Client: A tryptophan sits on an exposed strand of my target, a C1q domain-containing protein from an unclassified Caudoviricetes virus. I have a 77-residue minibinder designed against that site.

The target is: MASILKVNELQHTGGTSAMTVDSSGRLAYPAQPRFMVKLASNATIPDANDTAWSVDDATWDERFDVGGCFANGIFTAPVAGVYHIHYQVYANPSVGNYIGASMTGTAITESFGINTLWSFRAGGNDSGFQHTVLVNATAGKTIGFGTYGSGSSTARADGTFIFGYKVA

The starting binder is: SELEELLNLAMSDGEAKEEIKKLAEKLSPGNLKIVIDILKLMAKRKVTKRQEERFVQFVRDLAEGKDNPSVTFLSDN

Modelled complex:
Amino acid sequence: MASILKVNELQHTGGTSAMTVDSSGRLAYPAQPRFMVKLASNATIPDANDTAWSVDDATWDERFDVGGCFANGIFTAPVAGVYHIHYQVYANPSVGNYIGASMTGTAITESFGINTLWSFRAGGNDSGFQHTVLVNATAGKTIGFGTYGSGSSTARADGTFIFGYKVA
Amino acid sequence: SELEELLNLAMSDGEAKEEIKKLAEKLSPGNLKIVIDILKLMAKRKVTKRQEERFVQFVRDLAEGKDNPSVTFLSDN
Repeated sequence: MASILKVNELQHTGGTSAMTVDSSGRLAYPAQPRFMVKLASNATIPDANDTAWSVDDATWDERFDVGGCFANGIFTAPVAGVYHIHYQVYANPSVGNYIGASMTGTAITESFGINTLWSFRAGGNDSGFQHTVLVNATAGKTIGFGTYGSGSSTARADGTFIFGYKVA
Repeated sequence: SELEELLNLAMSDGEAKEEIKKLAEKLSPGNLKIVIDILKLMAKRKVTKRQEERFVQFVRDLAEGKDNPSVTFLSDN
């Protein structure tokens, strides 16, 4: 005989909802860390090796953030887990210029053994980078998201964003 | 020269550095600027010998006139 659990919610003993089940059997995880931010407006790409864009939170338009995952250009793992993280930069550097992107931090070190993943692409057409990683991070470990460029290249708001979520 | 100084700061493989010097003679001024700017970033980080080889291929692709060459690295900052 199979065991069946019929509930509409599971809570932690302190009353926090961990999981809900709707009338069609769809699950929701209201407390699981997840975030998405997009570039709020077109921005000049700095020549930076920093762990984050050298910009305040006003540069990133928060679409959502459950868990306090993203602030000041930095992802911080709010709890230990495996996170799916995506960083996309879209720019249009002219011929003789370039765009580059980086993910740097202690969460990168824990997953890759080296603290920075970074890439470059020579310009002349619309150009972009996508870095997608799974990181197994302890709480408080970070990823800073950098970009590099030349010739006053512009990161475009309509194609530059960061998102992530805890897989497990 | 600026190129020679940056190669010595950014890279350790003598054969790779000599190849980049030869390729640089074939680069447009804009593409040479790209190589110089990326070498400045590499000089701020530790790259592996394998990553130096990937950078040489990037410079070859520029010298051959390929559209939008790219390169990806893992390094410490």

How do they meet?

Consultant: Nothing here comes from an assay: the structures and all effects on binding are a model's predictions. Binder residues 70 to 75 form a strand that pairs with the target's through backbone hydrogen bonds to Thr116, Trp118 and Phe120. The binder's third helix lays Ile34, Asp37, Ile38 and Leu41 across a largely aromatic target patch comprising Tyr98, Trp118, Phe120 and Tyr148. A binder loop meets the target around Arg121 and Ala122.

Client: My edits are all in the binder. Would leucine 41 to phenylalanine with phenylalanine 73 to leucine bind better or worse?

Consultant: Better, by prediction, so this becomes the current lead. The aromatic ring effectively moves from strand to helix. Phe41 packs against the target's Trp118 and Phe120, though it loses leucine's contact with Tyr148. Leu73 keeps the backbone bond to Trp118 but gives up the packing. The ring may fit better from the helix, but the edits share the credit.

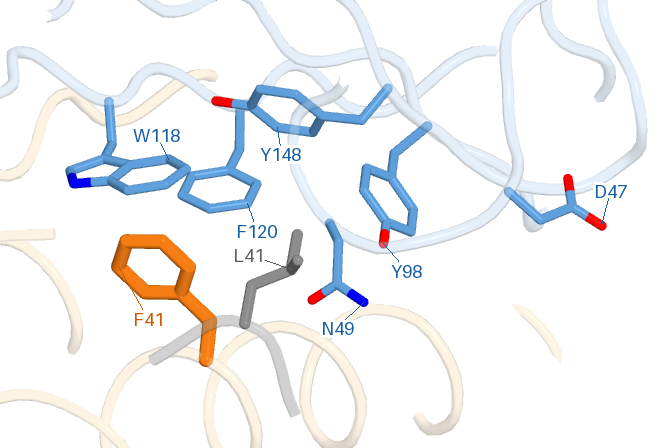
Leucine 41 to phenylalanine near Trp118, Phe120 and Tyr148, with the old side chain gray, the new one orange and target residues blue. These views use one predicted model apiece and draw its polar contacts as dashes; the discussion ignores those that don't recur across predictions.

Client: Is isoleucine 38 to leucine a downgrade from the current lead?

Consultant: Yes, a predicted downgrade. Leu38 keeps the target's Phe120 and adds Tyr98, but the binder's Arg45 leaves Trp118 and its Asp76 loses a hydrogen bond to Asn115. Moving the side chain's branch may unsettle neighbouring contacts.

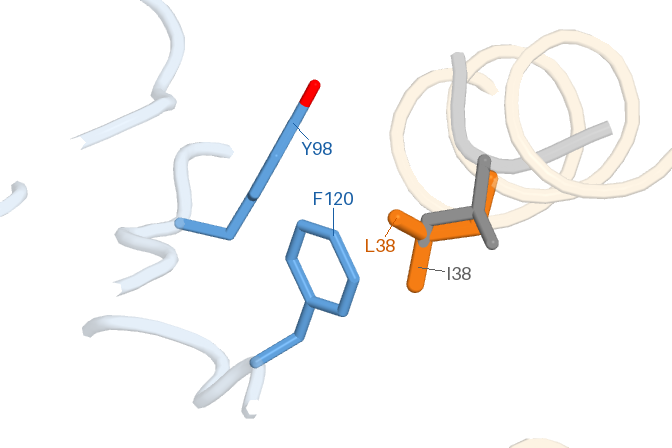
Isoleucine 38 to leucine beside the target's Tyr98 and Phe120.

Client: Does glycine 30 to glutamate reduce affinity?

Consultant: Yes, predicted affinity falls. Glycine only grazes the target's Gly96, whereas glutamate rests against Val95 and Gly96. The extra contact doesn't explain the decline.

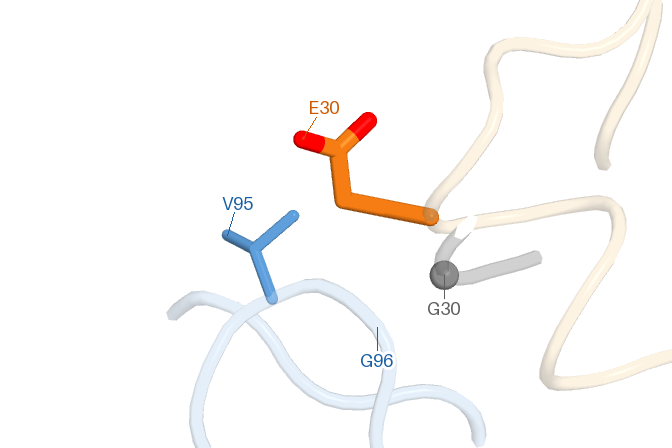
Glycine 30 to glutamate near the target's Val95 and Gly96.

Client: What would you anticipate from isoleucine 38 to leucine plus leucine 74 to glutamate?

Consultant: A decline in modelled binding. Leu38 behaves as before, and Glu74 still lies on the target's Ile114 and Leu117. A charge seems ill suited to those hydrophobic partners, but Leu38 is unfavorable alone, so glutamate's share is unclear.

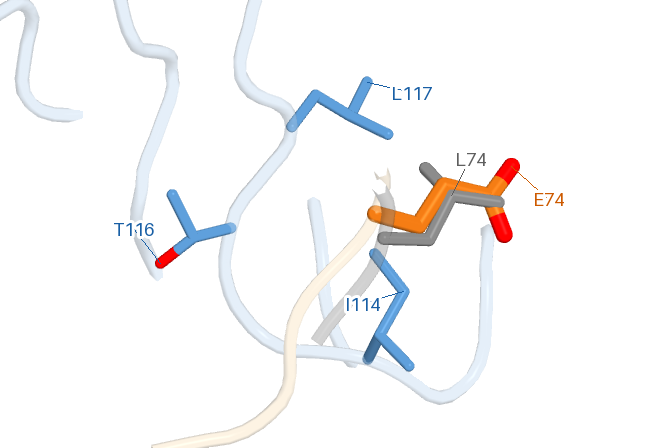
Leucine 74 to glutamate by the target's Ile114, Thr116 and Leu117.

Client: Weaker or stronger with isoleucine 34 to valine and aspartate 67 to glutamate?

Consultant: Weaker, the model predicts. Val34 keeps the target's Gly96, Asn97 and Tyr98 but no longer reaches Ala122. Glu67 brushes Asn125, where aspartate has no steady contact. The shorter valine may underfill its space, though neither edit is isolated.

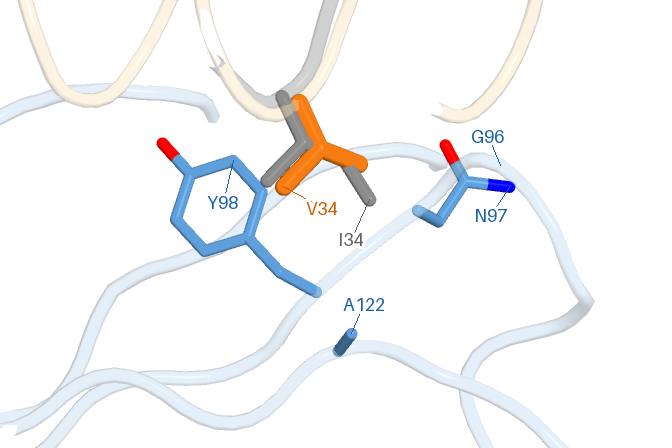
Isoleucine 34 to valine among the target's Gly96, Asn97, Tyr98 and Ala122.

Client: Hypothetically, would asparagine 31 to histidine, lysine 44 to glutamine, serine 70 to arginine and leucine 73 to glutamate make it worse or better?

Consultant: Far worse in the prediction, with no reliable placement on the target, so the new contacts are unknown. In the current lead, Ser70 sits against the target's Arg121 and Leu73 pairs with Trp118. Arginine beside arginine and a charge beside aromatic rings are both plausible culprits.

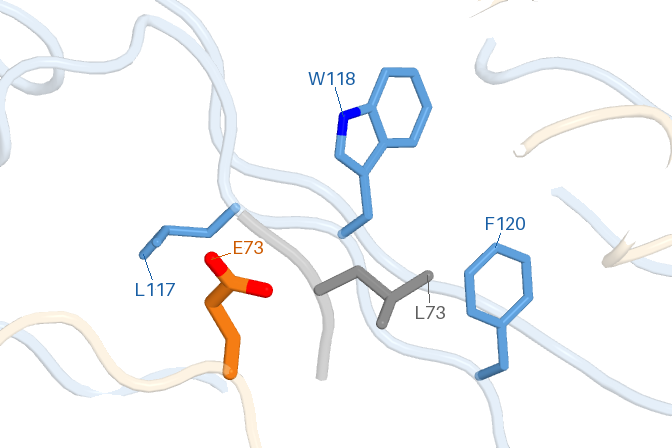
Leucine 73 to glutamate, overlaid on the earlier design's pose, near the target's Leu117, Trp118 and Phe120.

Client: If I order phenylalanine 41 to aspartate, do I get better or worse binding?

Consultant: Much worse; predicted binding drops steeply. Asp41 still touches the target's Trp118 but loses Phe120. A short, charged side chain probably covers these rings poorly and pays for shedding its water.

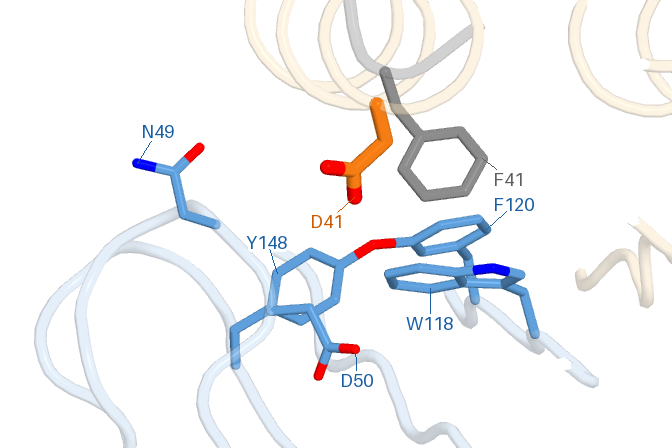
Phenylalanine 41 to aspartate near the target's Asp50, Trp118 and Phe120.

Client: Should asparagine 31 to glutamine count as a downgrade?

Consultant: Yes, a computed downgrade. Either side chain only skims the target's Gly96. Elsewhere the binder gains a few contacts and loses Asp76's bond to Asn115, which offers no clear explanation.

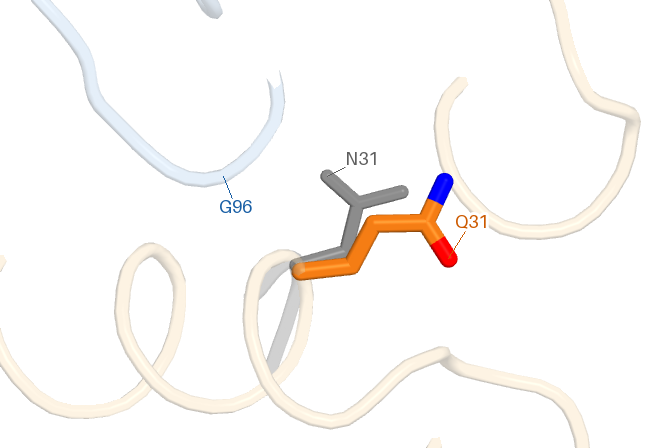
Asparagine 31 to glutamine near the target's Gly96.

Client: Does asparagine 68 to serine lower affinity?

Consultant: No, predicted affinity rises, and this variant becomes the current lead. Ser68 keeps the packing on the target's Arg121 and the hydrogen bond to Ala122's backbone. It drops the bond to Gly123 but adds one from its own backbone to Arg121. The binder's Lys44 also gains a salt bridge with the target's Asp50. A smaller polar residue may let the loop settle better.

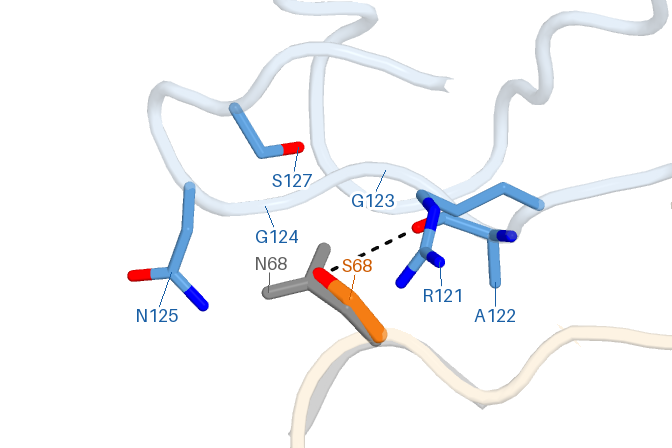
Asparagine 68 to serine by the target's Arg121, Ala122 and Gly123.

Client: What do you expect from glycine 30 to glutamate, glutamine 51 to serine, serine 75 to valine and aspartate 76 to glutamate?

Consultant: A predicted improvement, so all four join the current lead. Val75 trades serine's hydrogen bond to the target's Trp118 for packing, and bonds through its backbone to Asn115 as well as Thr116. Glu76 loses aspartate's bond to Asn115, Glu30 rests on Gly96, and position 51 has no lasting contact either way. Valine favors strands and suits a ring as a neighbour, but no edit can be singled out, and Glu30 alone is unfavorable in the earlier lead.

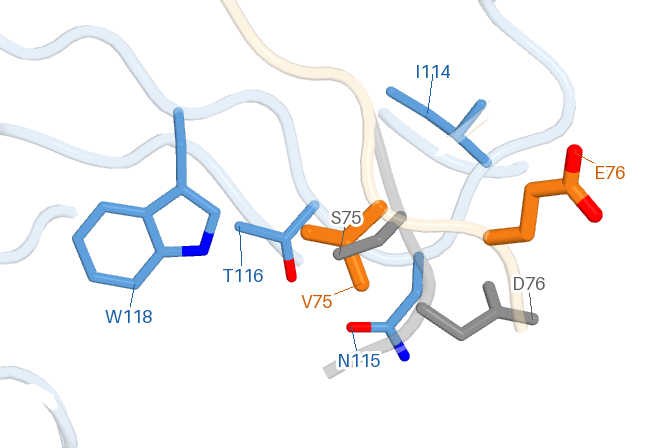
Serine 75 to valine and aspartate 76 to glutamate by the target's Asn115, Thr116 and Trp118.

Client: Stronger or weaker with arginine 54 to asparagine?

Consultant: Stronger, as modelled, making it the current lead. Neither residue steadily touches the target from this spot in the fourth helix, so the effect is presumably indirect. Elsewhere, the binder's Lys33 bonds to the target's Asn97, its Phe58 meets Ala122 and its Asn77 bonds to Gly113's backbone, while its Thr72 lets go of Ser119.

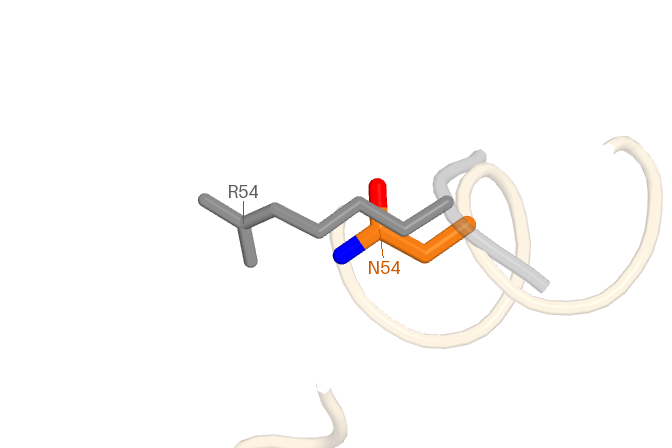
Arginine 54 to asparagine, with no target residue close enough to draw.

Client: Suppose I try aspartate 67 to glycine and leucine 73 to phenylalanine. Worse or better?

Consultant: Far worse, by prediction. In the current lead, Asp67 hydrogen-bonds to the target's Asn125, and glycine forfeits that. Phe73 keeps the backbone bond to Trp118 and the contact Leu73 now makes with Phe120, but the binder's Ile34 leaves Ala122 and its Leu74 leaves Leu117. A looser loop or a crowding ring could be responsible.

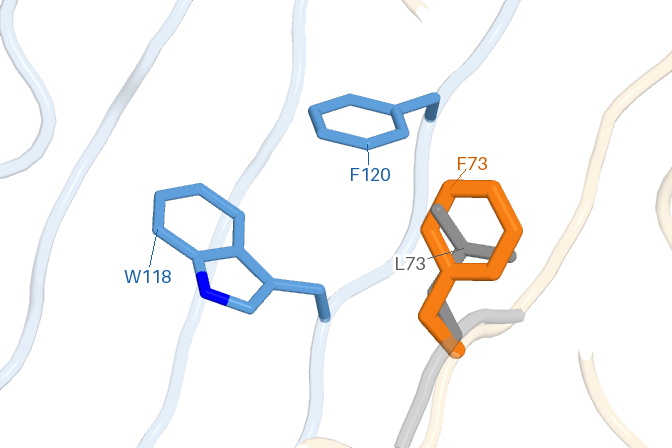
Leucine 73 to phenylalanine beside the target's Trp118 and Phe120.

Client: I'm considering leucine 73 to alanine. Does it bind better or worse?

Consultant: Much worse in the model. The backbone bond to the target's Trp118 survives, but alanine cannot reach Phe120. Strand pairing apparently needs hydrophobic support here.

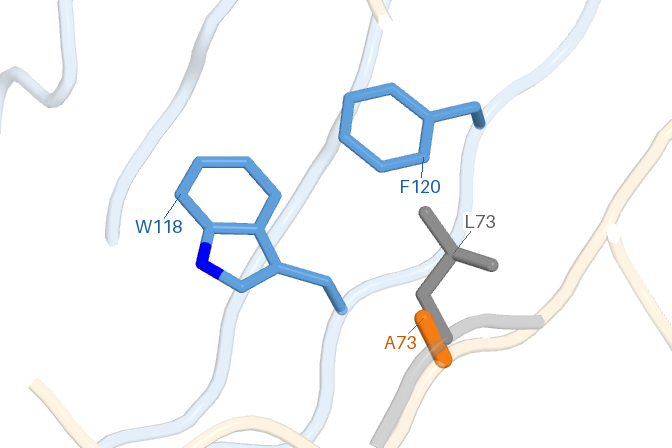
Leucine 73 to alanine beside the target's Trp118 and Phe120.

Client: Is it a downgrade to combine phenylalanine 41 to glutamate, serine 68 to glycine, leucine 73 to phenylalanine and leucine 74 to isoleucine?

Consultant: Yes, a large predicted one. Glu41 loses the target's Trp118, Phe120 and Tyr148, all covered by Phe41 in the current lead. Gly68 loses its bonds to Arg121 and Ala122, Phe73 shifts from Phe120 to Trp118, and Ile74 loses Leu117. Blame can't be divided, though Glu41 echoes the aspartate result.

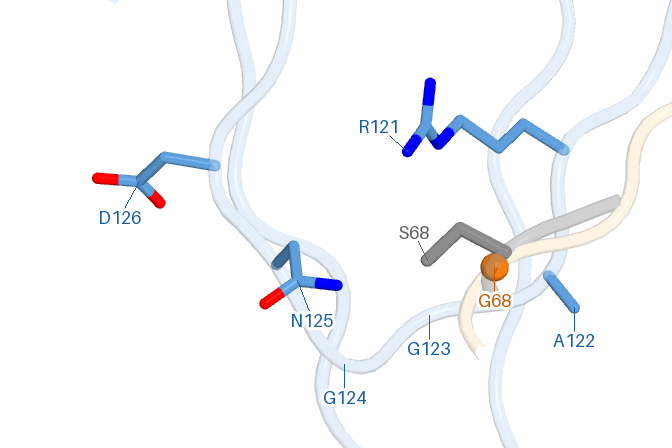
Serine 68 to glycine near the target's Arg121 and Ala122.

Client: Does isoleucine 34 to tyrosine cost affinity?

Consultant: Yes, computed affinity falls sharply. Tyr34 keeps isoleucine's partners and adds hydrogen bonds to the target's backbone at Gly96 and Gly123. However, the binder's Phe58 and Pro69 both stop packing against Ala122, suggesting that the bulky ring displaces them.

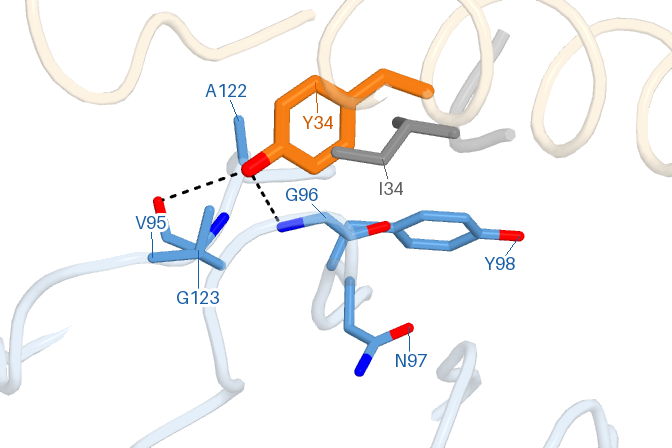
Isoleucine 34 to tyrosine among the target's Gly96, Tyr98, Ala122 and Gly123.

Client: What would follow from aspartate 67 to glutamine, serine 70 to tyrosine, valine 71 to phenylalanine and valine 75 to histidine?

Consultant: A steep predicted decline. Gln67 loses the bond to the target's Asn125. Tyr70 and Phe71 keep Arg121 and Phe120 respectively, while His75 swaps packing on Trp118 for a hydrogen bond and leans on Thr116. The binder's Ile34 and Ile38 lose Ala122 and Phe120, so the enlarged strand may be pushing the helix aside.

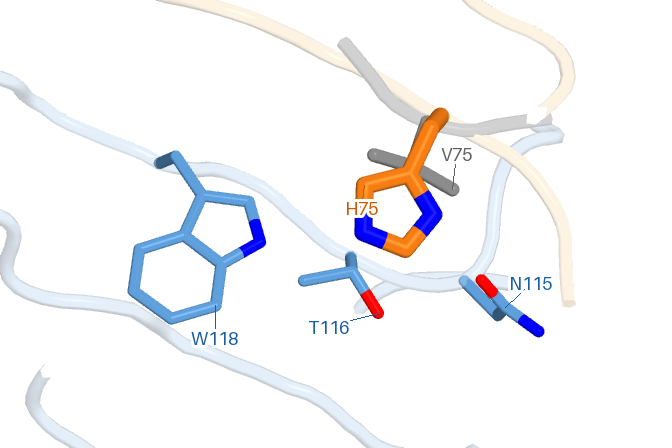
Valine 75 to histidine by the target's Asn115, Thr116 and Trp118.

Client: Weaker or stronger with proline 69 to serine and serine 70 to glutamate?

Consultant: Much weaker, as predicted. Glu70 gains a salt bridge with the target's Arg121 and touches Phe129. Ser69 keeps the backbone bond to Ala122 but loses proline's packing, and the binder's Asp67 and Ser68 each lose a hydrogen bond. Proline's rigidity may organize this loop, though the edits aren't separated.

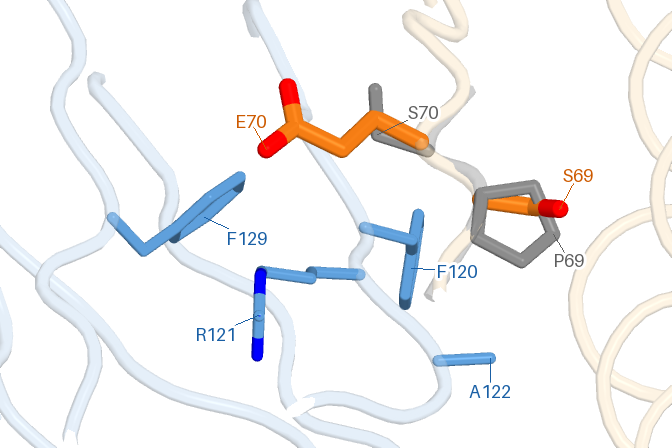
Proline 69 to serine and serine 70 to glutamate near the target's Arg121, Ala122 and Phe129.

Client: Would leucine 73 to tyrosine make the binder worse or better?

Consultant: Far worse, the model says. Tyr73 keeps both the backbone bond to the target's Trp118 and the packing on Phe120, so the contacts don't explain it. A large ring may simply fit poorly here.

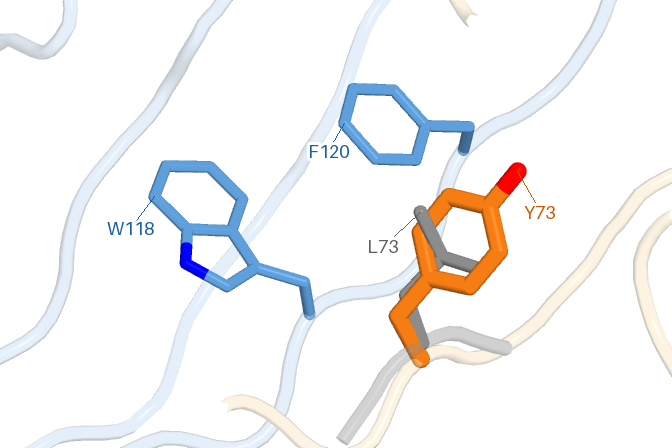
Leucine 73 to tyrosine beside the target's Trp118 and Phe120.

Client: Which design comes out best overall?

Consultant: The current lead, carrying Glu30, Phe41, Ser51, Asn54, Ser68, Leu73, Val75 and Glu76. It is predicted to bind far better than the start, with a confidently modelled interface.

Its sequence is: SELEELLNLAMSDGEAKEEIKKLAEKLSPENLKIVIDILKFMAKRKVTKRSEENFVQFVRDLAEGKDSPSVTLLVEN

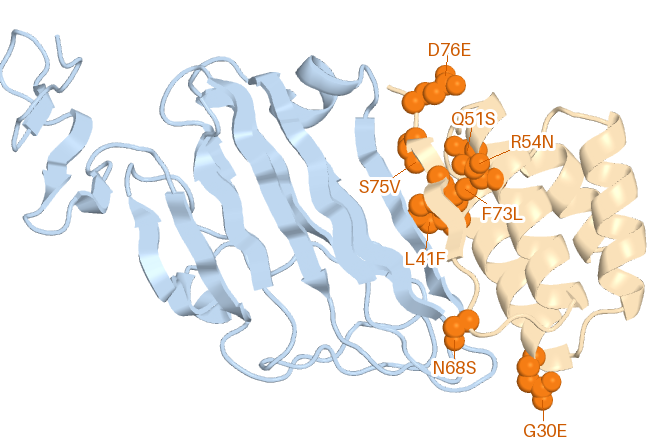
The final complex, with the target pale blue, the binder pale orange and side chains that differ from the start as orange spheres.

Client: So what does this target want from a binder?

Consultant: The predictions favor a strand paired with the target's Asn115 to Phe120, carrying modest hydrophobic side chains: Val71 and Leu73 on Phe120, Leu74 on Ile114 and Leu117, and Val75 on Trp118. From the helix, they favor Phe41 over the aromatic patch, Ile34 between Tyr98 and Ala122, and Ile38 on Phe120. In the loop, they favor a small, polar Ser68 against Arg121, with Asp67 bonding to Asn125 and Pro69 on Ala122, though the evidence for those two comes from combined edits.

They argue against acidic residues at binder position 41, against alanine or an aromatic ring at 73, and against tyrosine at 34. An added hydrogen bond or salt bridge is no guarantee of better predicted binding, especially when the surrounding packing is lost.